# Exploring a nanobody interface with YbeY

Our target was endoribonuclease YbeY from Acetobacteraceae.

Target sequence: MKRPTAPHAEVLVSDPRWRAALGNVEQLVQRACQMAQRHGNIFPENRPGPSFVFADDRHIRQLNAQFRGKNKPTNVLTFEPPAPMLGGDIILAYETMYREALQARKTLRAHTVHLTVHGLLHLAGYDHHHPGEARQMEGLETFILRRMGFGDPWKPRIYPSC

Starting nanobody, numbered sequentially along the chain: EVQLVESGGGLVQPGGSLRLSCAASGRIFSILAVGWYRQAPGKGRELVAGIGPGGRSTGYADSVKGRFTISRDNAKNTLYLQMNSLRPEDTAVYYCAFLLGRPKGDYGGGLDYWGQGTLVTVSS

Folding the sequences together gives this model.
């Protein structure tokens, strides 16, 4: 019996710098979803795909302030689905991601695909707060990214805040 | 600060239609999933419809599928619910809300962001 195909993920590019840097962001996200489903089987049946928002530090700082009681940007925020008819939300901050990519000497594309896959695994219930869980999650992330043609996403190590 | 204000409720006969609106303030409306809950007298709150931030991903409760249509206009910071073929069972206070689940990796006391509600009464 074949695994279900990945659902379509909704993509909103709210900061145009993402387009300038990456081109077809929707294709990148859908490839990440397809590879994560193929190798991790992470999408539940009968649930819509997640929403991705390619945003900026300003929006993420506001979300942190309004919903998490924090007034600071972060690279990615991930929210669980609030109901079975919804797929959850992954929101990325351009400036923070750009700085991290430069500091790590990675392309923005590689860093973005890494955090896209990371957010997907987080929504599927993977966790990285304990060493055993972190190793399992990072191992699957690395495997998926290598199948997508990228190097080891944890070298150098950049911890997503989610 | 984010505010949500519902409008468009009223009294309507069975089989009729209403269009609810929700005006939002602030920048984060356009990047969040949003939706409509309703609460009938003596019942719990029920999620009726949700829509993703880009306006393309939608979901509906089984009780309203085919009759209700959710939409959004991010340029106007407005959420809509078109309600057709209304039934007495649809009588409720309808609330606009951000549809965020629990944040991953952080225990946050998120604030509930609900409007004040708009009453829909479906009666002969």
């Amino acid at each position: 019996m074949k695994r279900p195909t990945a659902p379509h993920a909704e993509v909103l590019v709210s900061d145009p710098r993402w387009r300038a840097a990456l081109g077809n962001v929707e294709q990148l996200v859908q490839r990440a979803c397809q590879m994560a489903q193929r190798h991790g089987n992470i999408f539940p049946e009968n649930r819509p795909g997640p929403s991705f928002v390619f945003a900026d530090d300003r929006h993420i700082r506001q979300l942190n302030a309004q919903f998490r009681g924090k007034n600071k940007p972060t690279n990615v925020l991930t929210f669980e689905p609030p109901a079975p008819m919804l797929g959850g939300d992954i929101i990325l901050a351009y400036e923070t991601m750009y700085r991290e990519a430069l500091q790590a000497r990675k392309t923005l594309r590689a860093h973005t695909v890494h955090l896209t896959v990371h957010g997907l695994l987080h929504l599927a219930g993977y966790d990285h707060h304990h060493p055993g869980e972190a190793r399992q999650m990072e191992g699957l992330e690395t495997f998926i990214l290598r199948r997508m043609g990228f190097g080891d996403p944890w070298k150098p190590r950049i911890y997503p805040s989610c | 600060e984010v505010q949500l204000v519902e409008s468009g409720g009223g009294l309507v006969q069975p089989g009729g239609s209403l269009r609810l609106s929700c005006a939002a303030s602030g920048r984060i409306f356009s990047i969040l999933a949003v939706g409509w809950y309703r609460q009938a007298p003596g019942k719990g709150r029920e999620l009726v419809a949700g829509i993703g931030p880009g306006g393309r991903s939608t979901g509906y409760a089984d009780s309203v599928k085919g009759r209700f249509t959710i939409s959004r206009d991010n340029a106007k910071n407005t959420l809509y619910l078109q309600m057709n073929s209304l039934r007495p069972e649809d009588t409720a206070v309808y609330y606009c809300a951000f549809l965020l689940g629990r944040p991953k990796g952080d225990y946050g006391g998120g604030l509930d962001y609900w409007g004040q509600g708009t009453l829909v009464t479906v009666s002969s």

Every structure and outcome here was computed, and none was measured experimentally.

## G52W+G54A

We began with G52W+G54A in the binder's CDR2. G52 only grazed target E10 and S51, while G54 hydrogen-bonded to E10 through its backbone. The predicted effect on affinity was beneficial, and this candidate became the current lead.

W52 spread across target E10, P48 through S51, and L86. A54 kept the backbone bond and nestled against target E10 and L12. Burying more surface probably helped, though neither mutation could be credited alone.

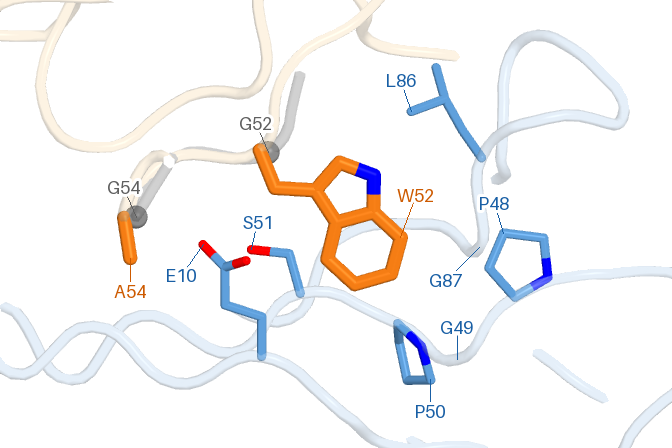
G52W+G54A beside target E10, P48 and L86, with old side chains gray, new ones orange and target residues blue. Only one of the repeated predictions is pictured each time, with dashes for its possible hydrogen bonds; the discussion ignores those that don't recur across predictions.

## L111D

Next came L111D in CDR3, where the leucine rested against target Q66 and F67. Once it was made, the modelled interaction was about as strong as before, so we kept the current lead.

The aspartate merely brushed target Q66, and some CDR2 contacts disappeared. Apparently this leucine's hydrophobic contact was dispensable.

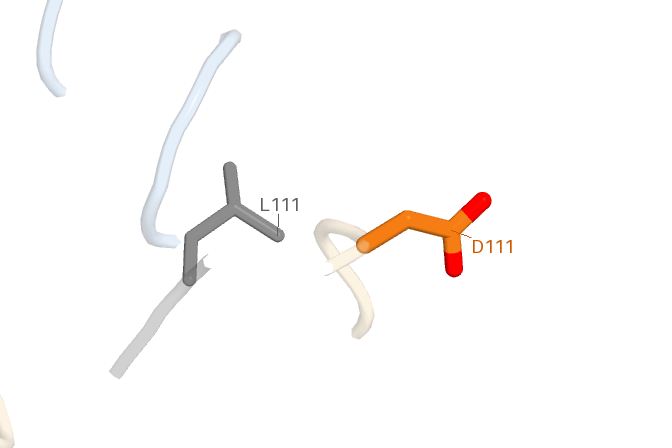
L111D, with the old binder overlaid on the new pose and no target residue near enough to draw.

## R27Q+Y113F

Binder R27 lay against target H59, Q62 and the like-charged R58, while binder Y113 met target F67. The R27Q+Y113F pair left predicted affinity about the same and was not retained.

Q27 hydrogen-bonded to target R58, and F113 touched target Q66 and F67. Any relief from charge repulsion may have been offset by lost contacts with target H59 and E10.

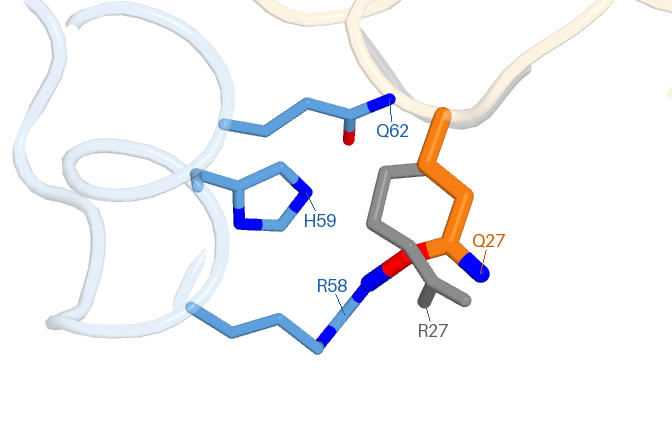
R27Q beside target R58, H59 and Q62.

## L99I+R102K

In CDR3, L99 touched target L86, and R102 lay against target E80, bonding backbone to backbone. Within the binder, L99I+R102K decreased predicted affinity and was dropped.

I99 reached target P82 as well as L86, K102 kept only the backbone bond, and several CDR2 contacts vanished. Isoleucine branches nearer the backbone and may have shifted the loops, but the pair did not isolate a cause.

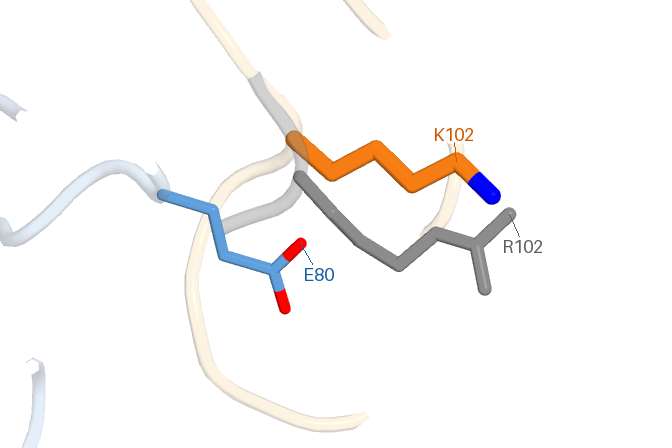
R102K beside target E80.

## A33T

A33T replaced a CDR1 alanine that scarcely reached target D89. The expected effect on affinity was beneficial, and the mutation joined the current lead.

T33 hydrogen-bonded to target D89 through both backbone and side chain. Other contacts shifted too, but giving that carboxylate a hydroxyl partner was the likeliest source of the gain.

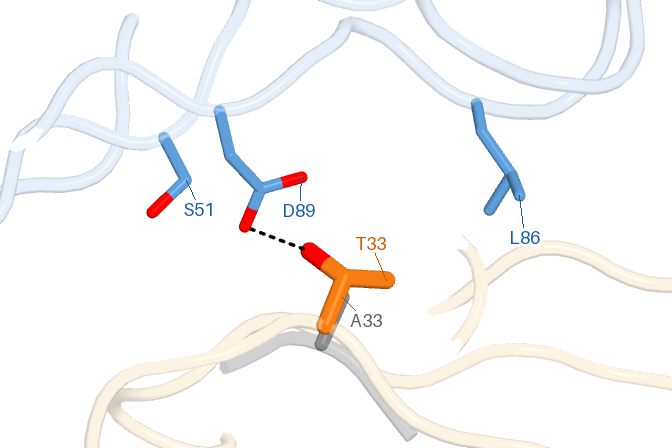
A33T among target S51, L86 and D89.

## P53F+G105M

Binder P53 sat against target S51 and V53, while G105 in CDR3 skimmed target R68 and C162. Once P53F+G105M was made, the predicted interaction was severely undermined, and we kept the current lead.

F53 extended its contacts to target E10, V11 and L12, whereas M105 hardly engaged the target. Meanwhile, CDR1 lost contacts with target L63 and F67, and its backbone bond to D89. The bulky ring may have displaced that neighboring loop.

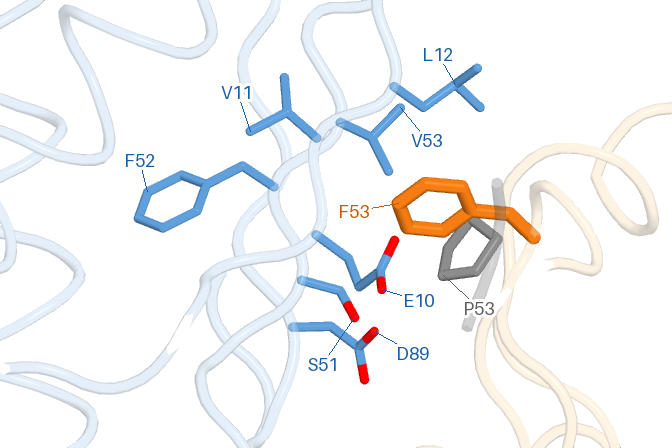
P53F from the G105M pairing, beside target E10, L12, S51 and V53.

## P53F+R102L

P53F+R102L replaced the same proline along with the CDR3 arginine lying against target E80. This pair sharply compromised predicted affinity and was discarded.

L102 preserved the backbone bond, but F53 took up the same contacts as before, and CDR1 suffered the same losses. That repetition pointed to the phenylalanine, which seemingly gained local contact at another loop's expense.

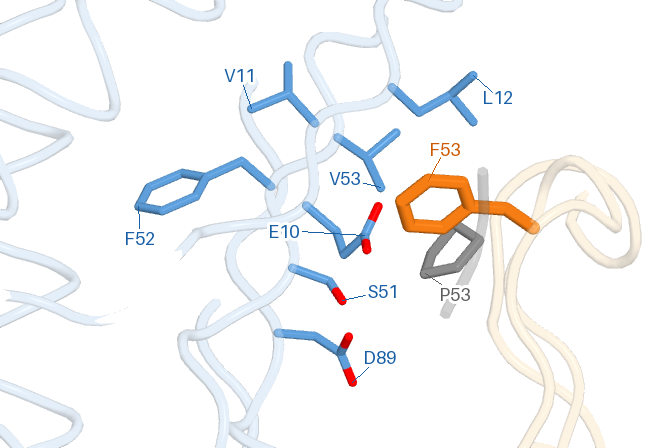
P53F from the R102L pairing, beside target V11, S51, V53 and D89.

## P103L+Y107P

In CDR3, P103 touched target R68 and F79, while Y107 had no lasting partner. The P103L+Y107P change increased the binder's predicted affinity, and both mutations entered the current lead.

L103 added target L77 to the existing contacts, and P107 remained unengaged. Leucine may have filled a hydrophobic patch more fully, or the new proline may have stiffened the loop; we could not separate the two.

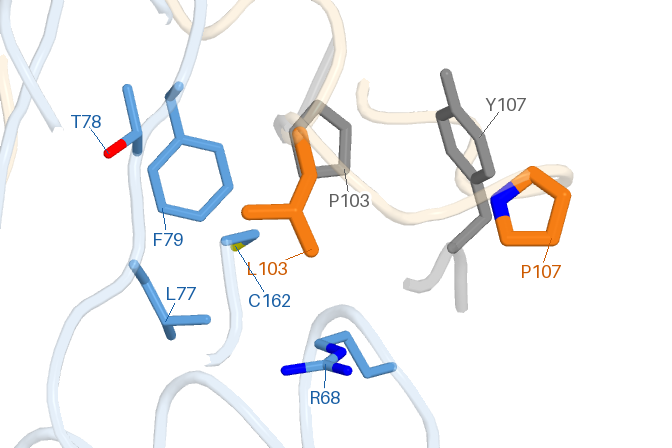
P103L+Y107P with target R68, L77 and F79.

## S57K

S57K replaced a CDR2 serine whose backbone and hydroxyl both bonded to target E10. Essentially no effect on affinity was expected, so the current lead stood.

The lysine lay along target E10 and hydrogen-bonded to the backbone of target H8, without forming a salt bridge. It looked like an even exchange of polar contacts.

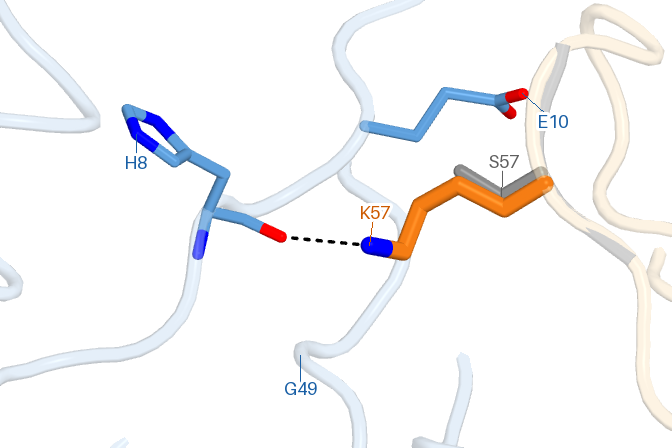
S57K near target H8, E10 and G49.

## R56Y+L111M

Binder R56 hydrogen-bonded to target E10 and V11, and binder L111 leaned on target F67 and F79. Once R56Y+L111M was made, predicted binding was roughly preserved, and neither mutation was adopted.

Y56 lost the bond to target V11 but kept its backbone bond to E10, which needs no particular side chain. M111 largely withdrew, while binder Y113 met target F67, perhaps compensating.

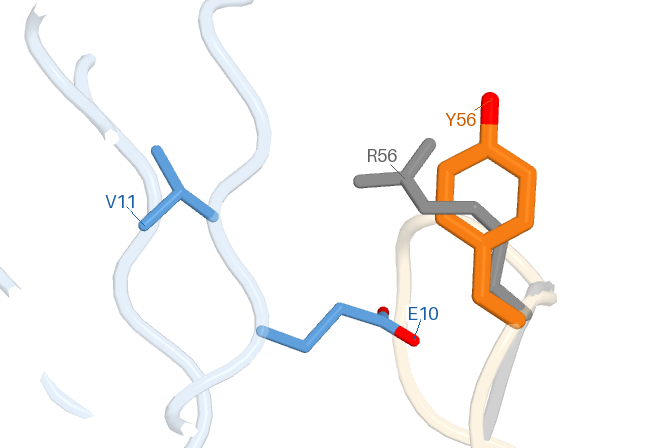
R56Y beside target E10 and V11.

## L100F+R102H

In CDR3, L100 contacted target F67, F79 and D89, and R102 paired with target E80. The L100F+R102H mutations spared predicted affinity without improving on the current lead.

F100 still met both target phenylalanines, and H102 reproduced the arginine's contacts. The aromatic patch seemed to accept either hydrophobic side chain.

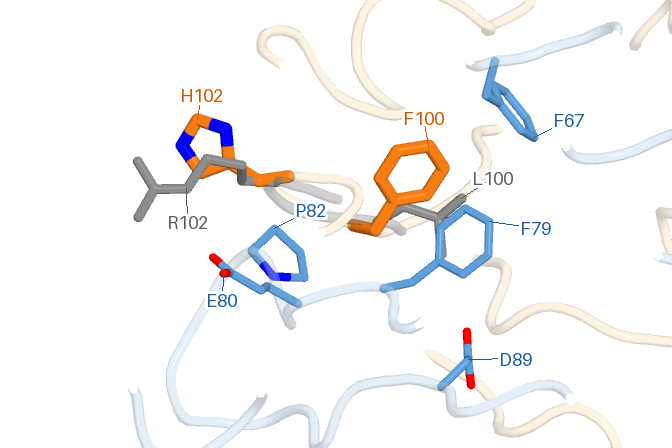
L100F+R102H among target F67, F79, E80 and D89.

## R102N+L103V

R102N+L103V altered that arginine again, along with the adjacent leucine covering target R68, L77 and F79. The change did not appreciably alter the binder's predicted affinity and was set aside.

N102 retained the backbone bond to target E80. The shorter V103 lost target L77, so that contact was probably either modest in value or offset by new ones at target Q66 and F67.

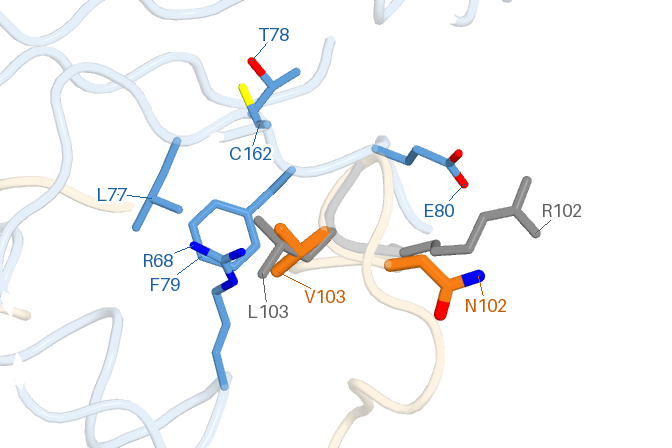
R102N+L103V with target R68, L77, F79 and E80.

## L32Y+G55D

L32 in CDR1 rested on target L63, and G55 in CDR2 just reached target E10. The predicted effect of L32Y+G55D on affinity was strongly detrimental, and the candidate was dropped.

Y32 still touched target L63, D55 found no stable partner, and binder V2, R27 and I28 lost contacts along the target helix. Tyrosine may have crowded CDR1; alternatively, aspartate may have strained a glycine turn or been repelled by target E10.

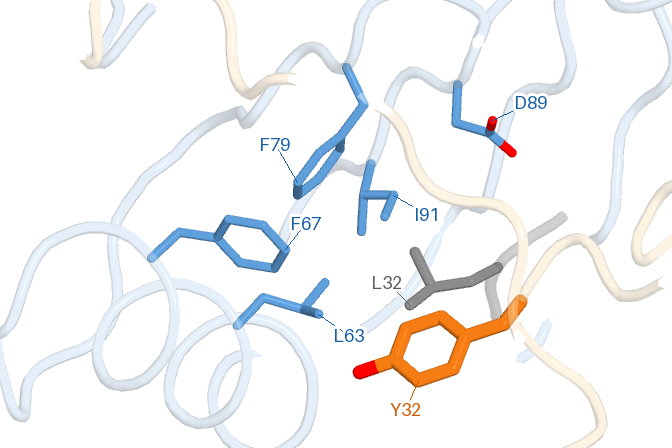
L32Y among target L63, F67, F79 and I91.

## L99E

L99E put a charge in place of the CDR3 leucine touching target L86. Once it was made, the modelled interaction was undermined, so the leucine stayed.

E99 hydrogen-bonded to the backbone of target G88 but sat close to target D89, and binder I28 and L100 lost hold of target F67. Repulsion between the acids and the cost of burying a charge probably outweighed the new bond.

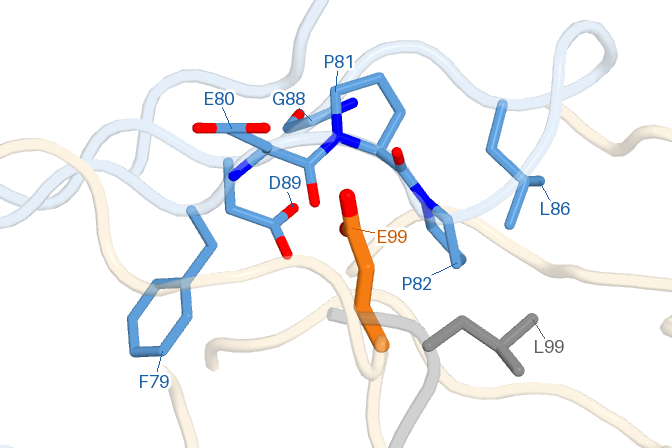
L99E near target P82, L86, G88 and D89.

## K104Q

K104 in CDR3 formed a salt bridge with target E80, touched target H122 and bonded backbone to backbone with target T78. The K104Q mutation left computed affinity about level and was not carried forward.

Glutamine kept the backbone bond and hydrogen-bonded to target H122. The salt bridge therefore appeared replaceable by a neutral polar contact.

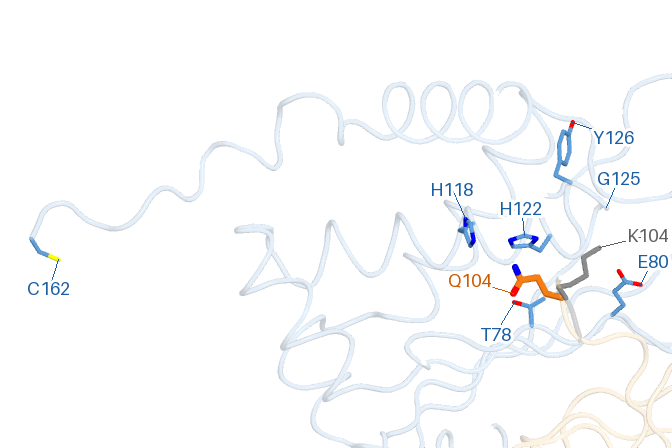
K104Q beside target T78, E80 and H122.

## I31L+D106Q

I31 in CDR1 fitted against target V53, H59 and L63, while D106 in CDR3 grazed target F67 and R68. Within the binder, I31L+D106Q made little difference to expected affinity, and the current lead remained.

L31 lost target V53 but kept H59 and L63, and Q106 had no persistent contact. Retaining a hydrophobic residue against the helix was apparently enough.

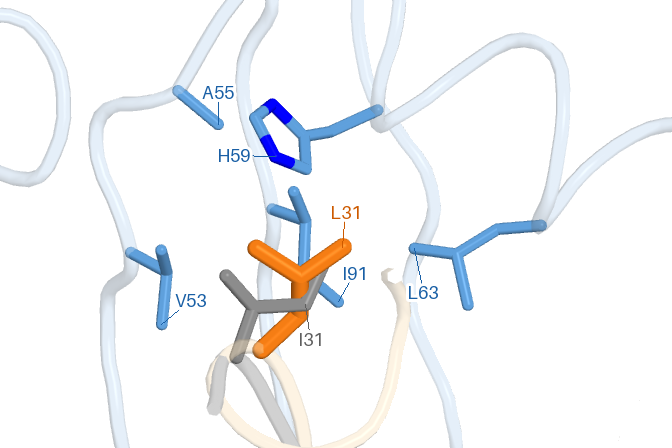
I31L among target V53, H59 and L63.

## W52G+R56S

Binder W52 covered target E10, P48, S51 and L86 and bonded to the G49 backbone, while binder R56 engaged target E10 and V11. The predicted effect of W52G+R56S on affinity was negligible, so we kept the current lead.

G52 gave up nearly all that contact, while S56 bonded to target E10 through both backbone and hydroxyl. Serine may have compensated, or G54A may have supplied much of the original gain; the contacts did not settle it.

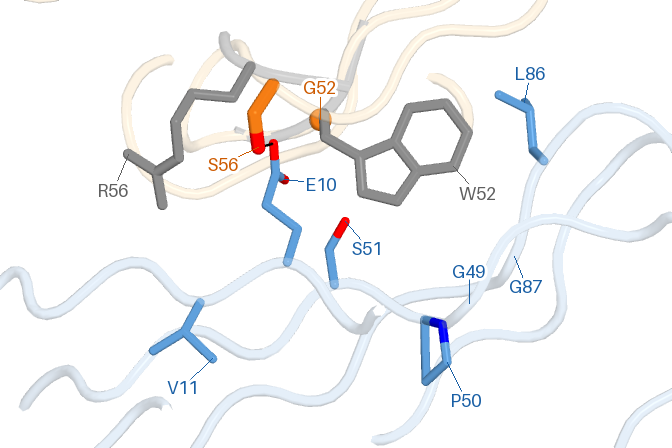
W52G+R56S with target E10, V11, G49 and L86.

## A33T+G52W+G54A+P103L+Y107P

The best design overall carried these five mutations. Its interface was confidently modelled, and its predicted binding was far better than the starting nanobody's.

Final sequence: EVQLVESGGGLVQPGGSLRLSCAASGRIFSILTVGWYRQAPGKGRELVAGIWPAGRSTGYADSVKGRFTISRDNAKNTLYLQMNSLRPEDTAVYYCAFLLGRLKGDPGGGLDYWGQGTLVTVSS

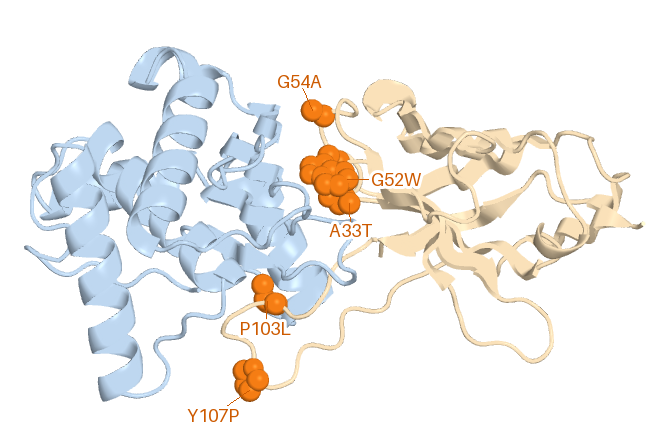
The final complex, with the target pale blue, the binder pale orange and side chains differing from the start as orange spheres.

So what did YbeY want from a binder? The predictions favored hydrophobic residues at binder positions 28, 31 and 32 against the target helix around L63, and at 100 and 103 around target F79. They preferred leucine at binder 99, beside target L86, and a small hydrogen-bond donor, threonine, at binder 33, facing target D89.

The favored designs also kept backbone bonds from CDR2 to target E10, and from binder 101, 102 and 104 to target E80 and T78. Side chains at binder 56, 57, 102 and 104 could vary. Alanine at 54, tryptophan at 52, leucine at 103 and proline at 107 were favored in pairs, with none shown to be individually necessary.

The predictions argued against an acid at binder 99 and a bulky ring at 53, and against L32Y+G55D and L99I+R102K as combinations. Extra contacts at one position did not ensure better predicted affinity, particularly when a neighboring loop lost its own.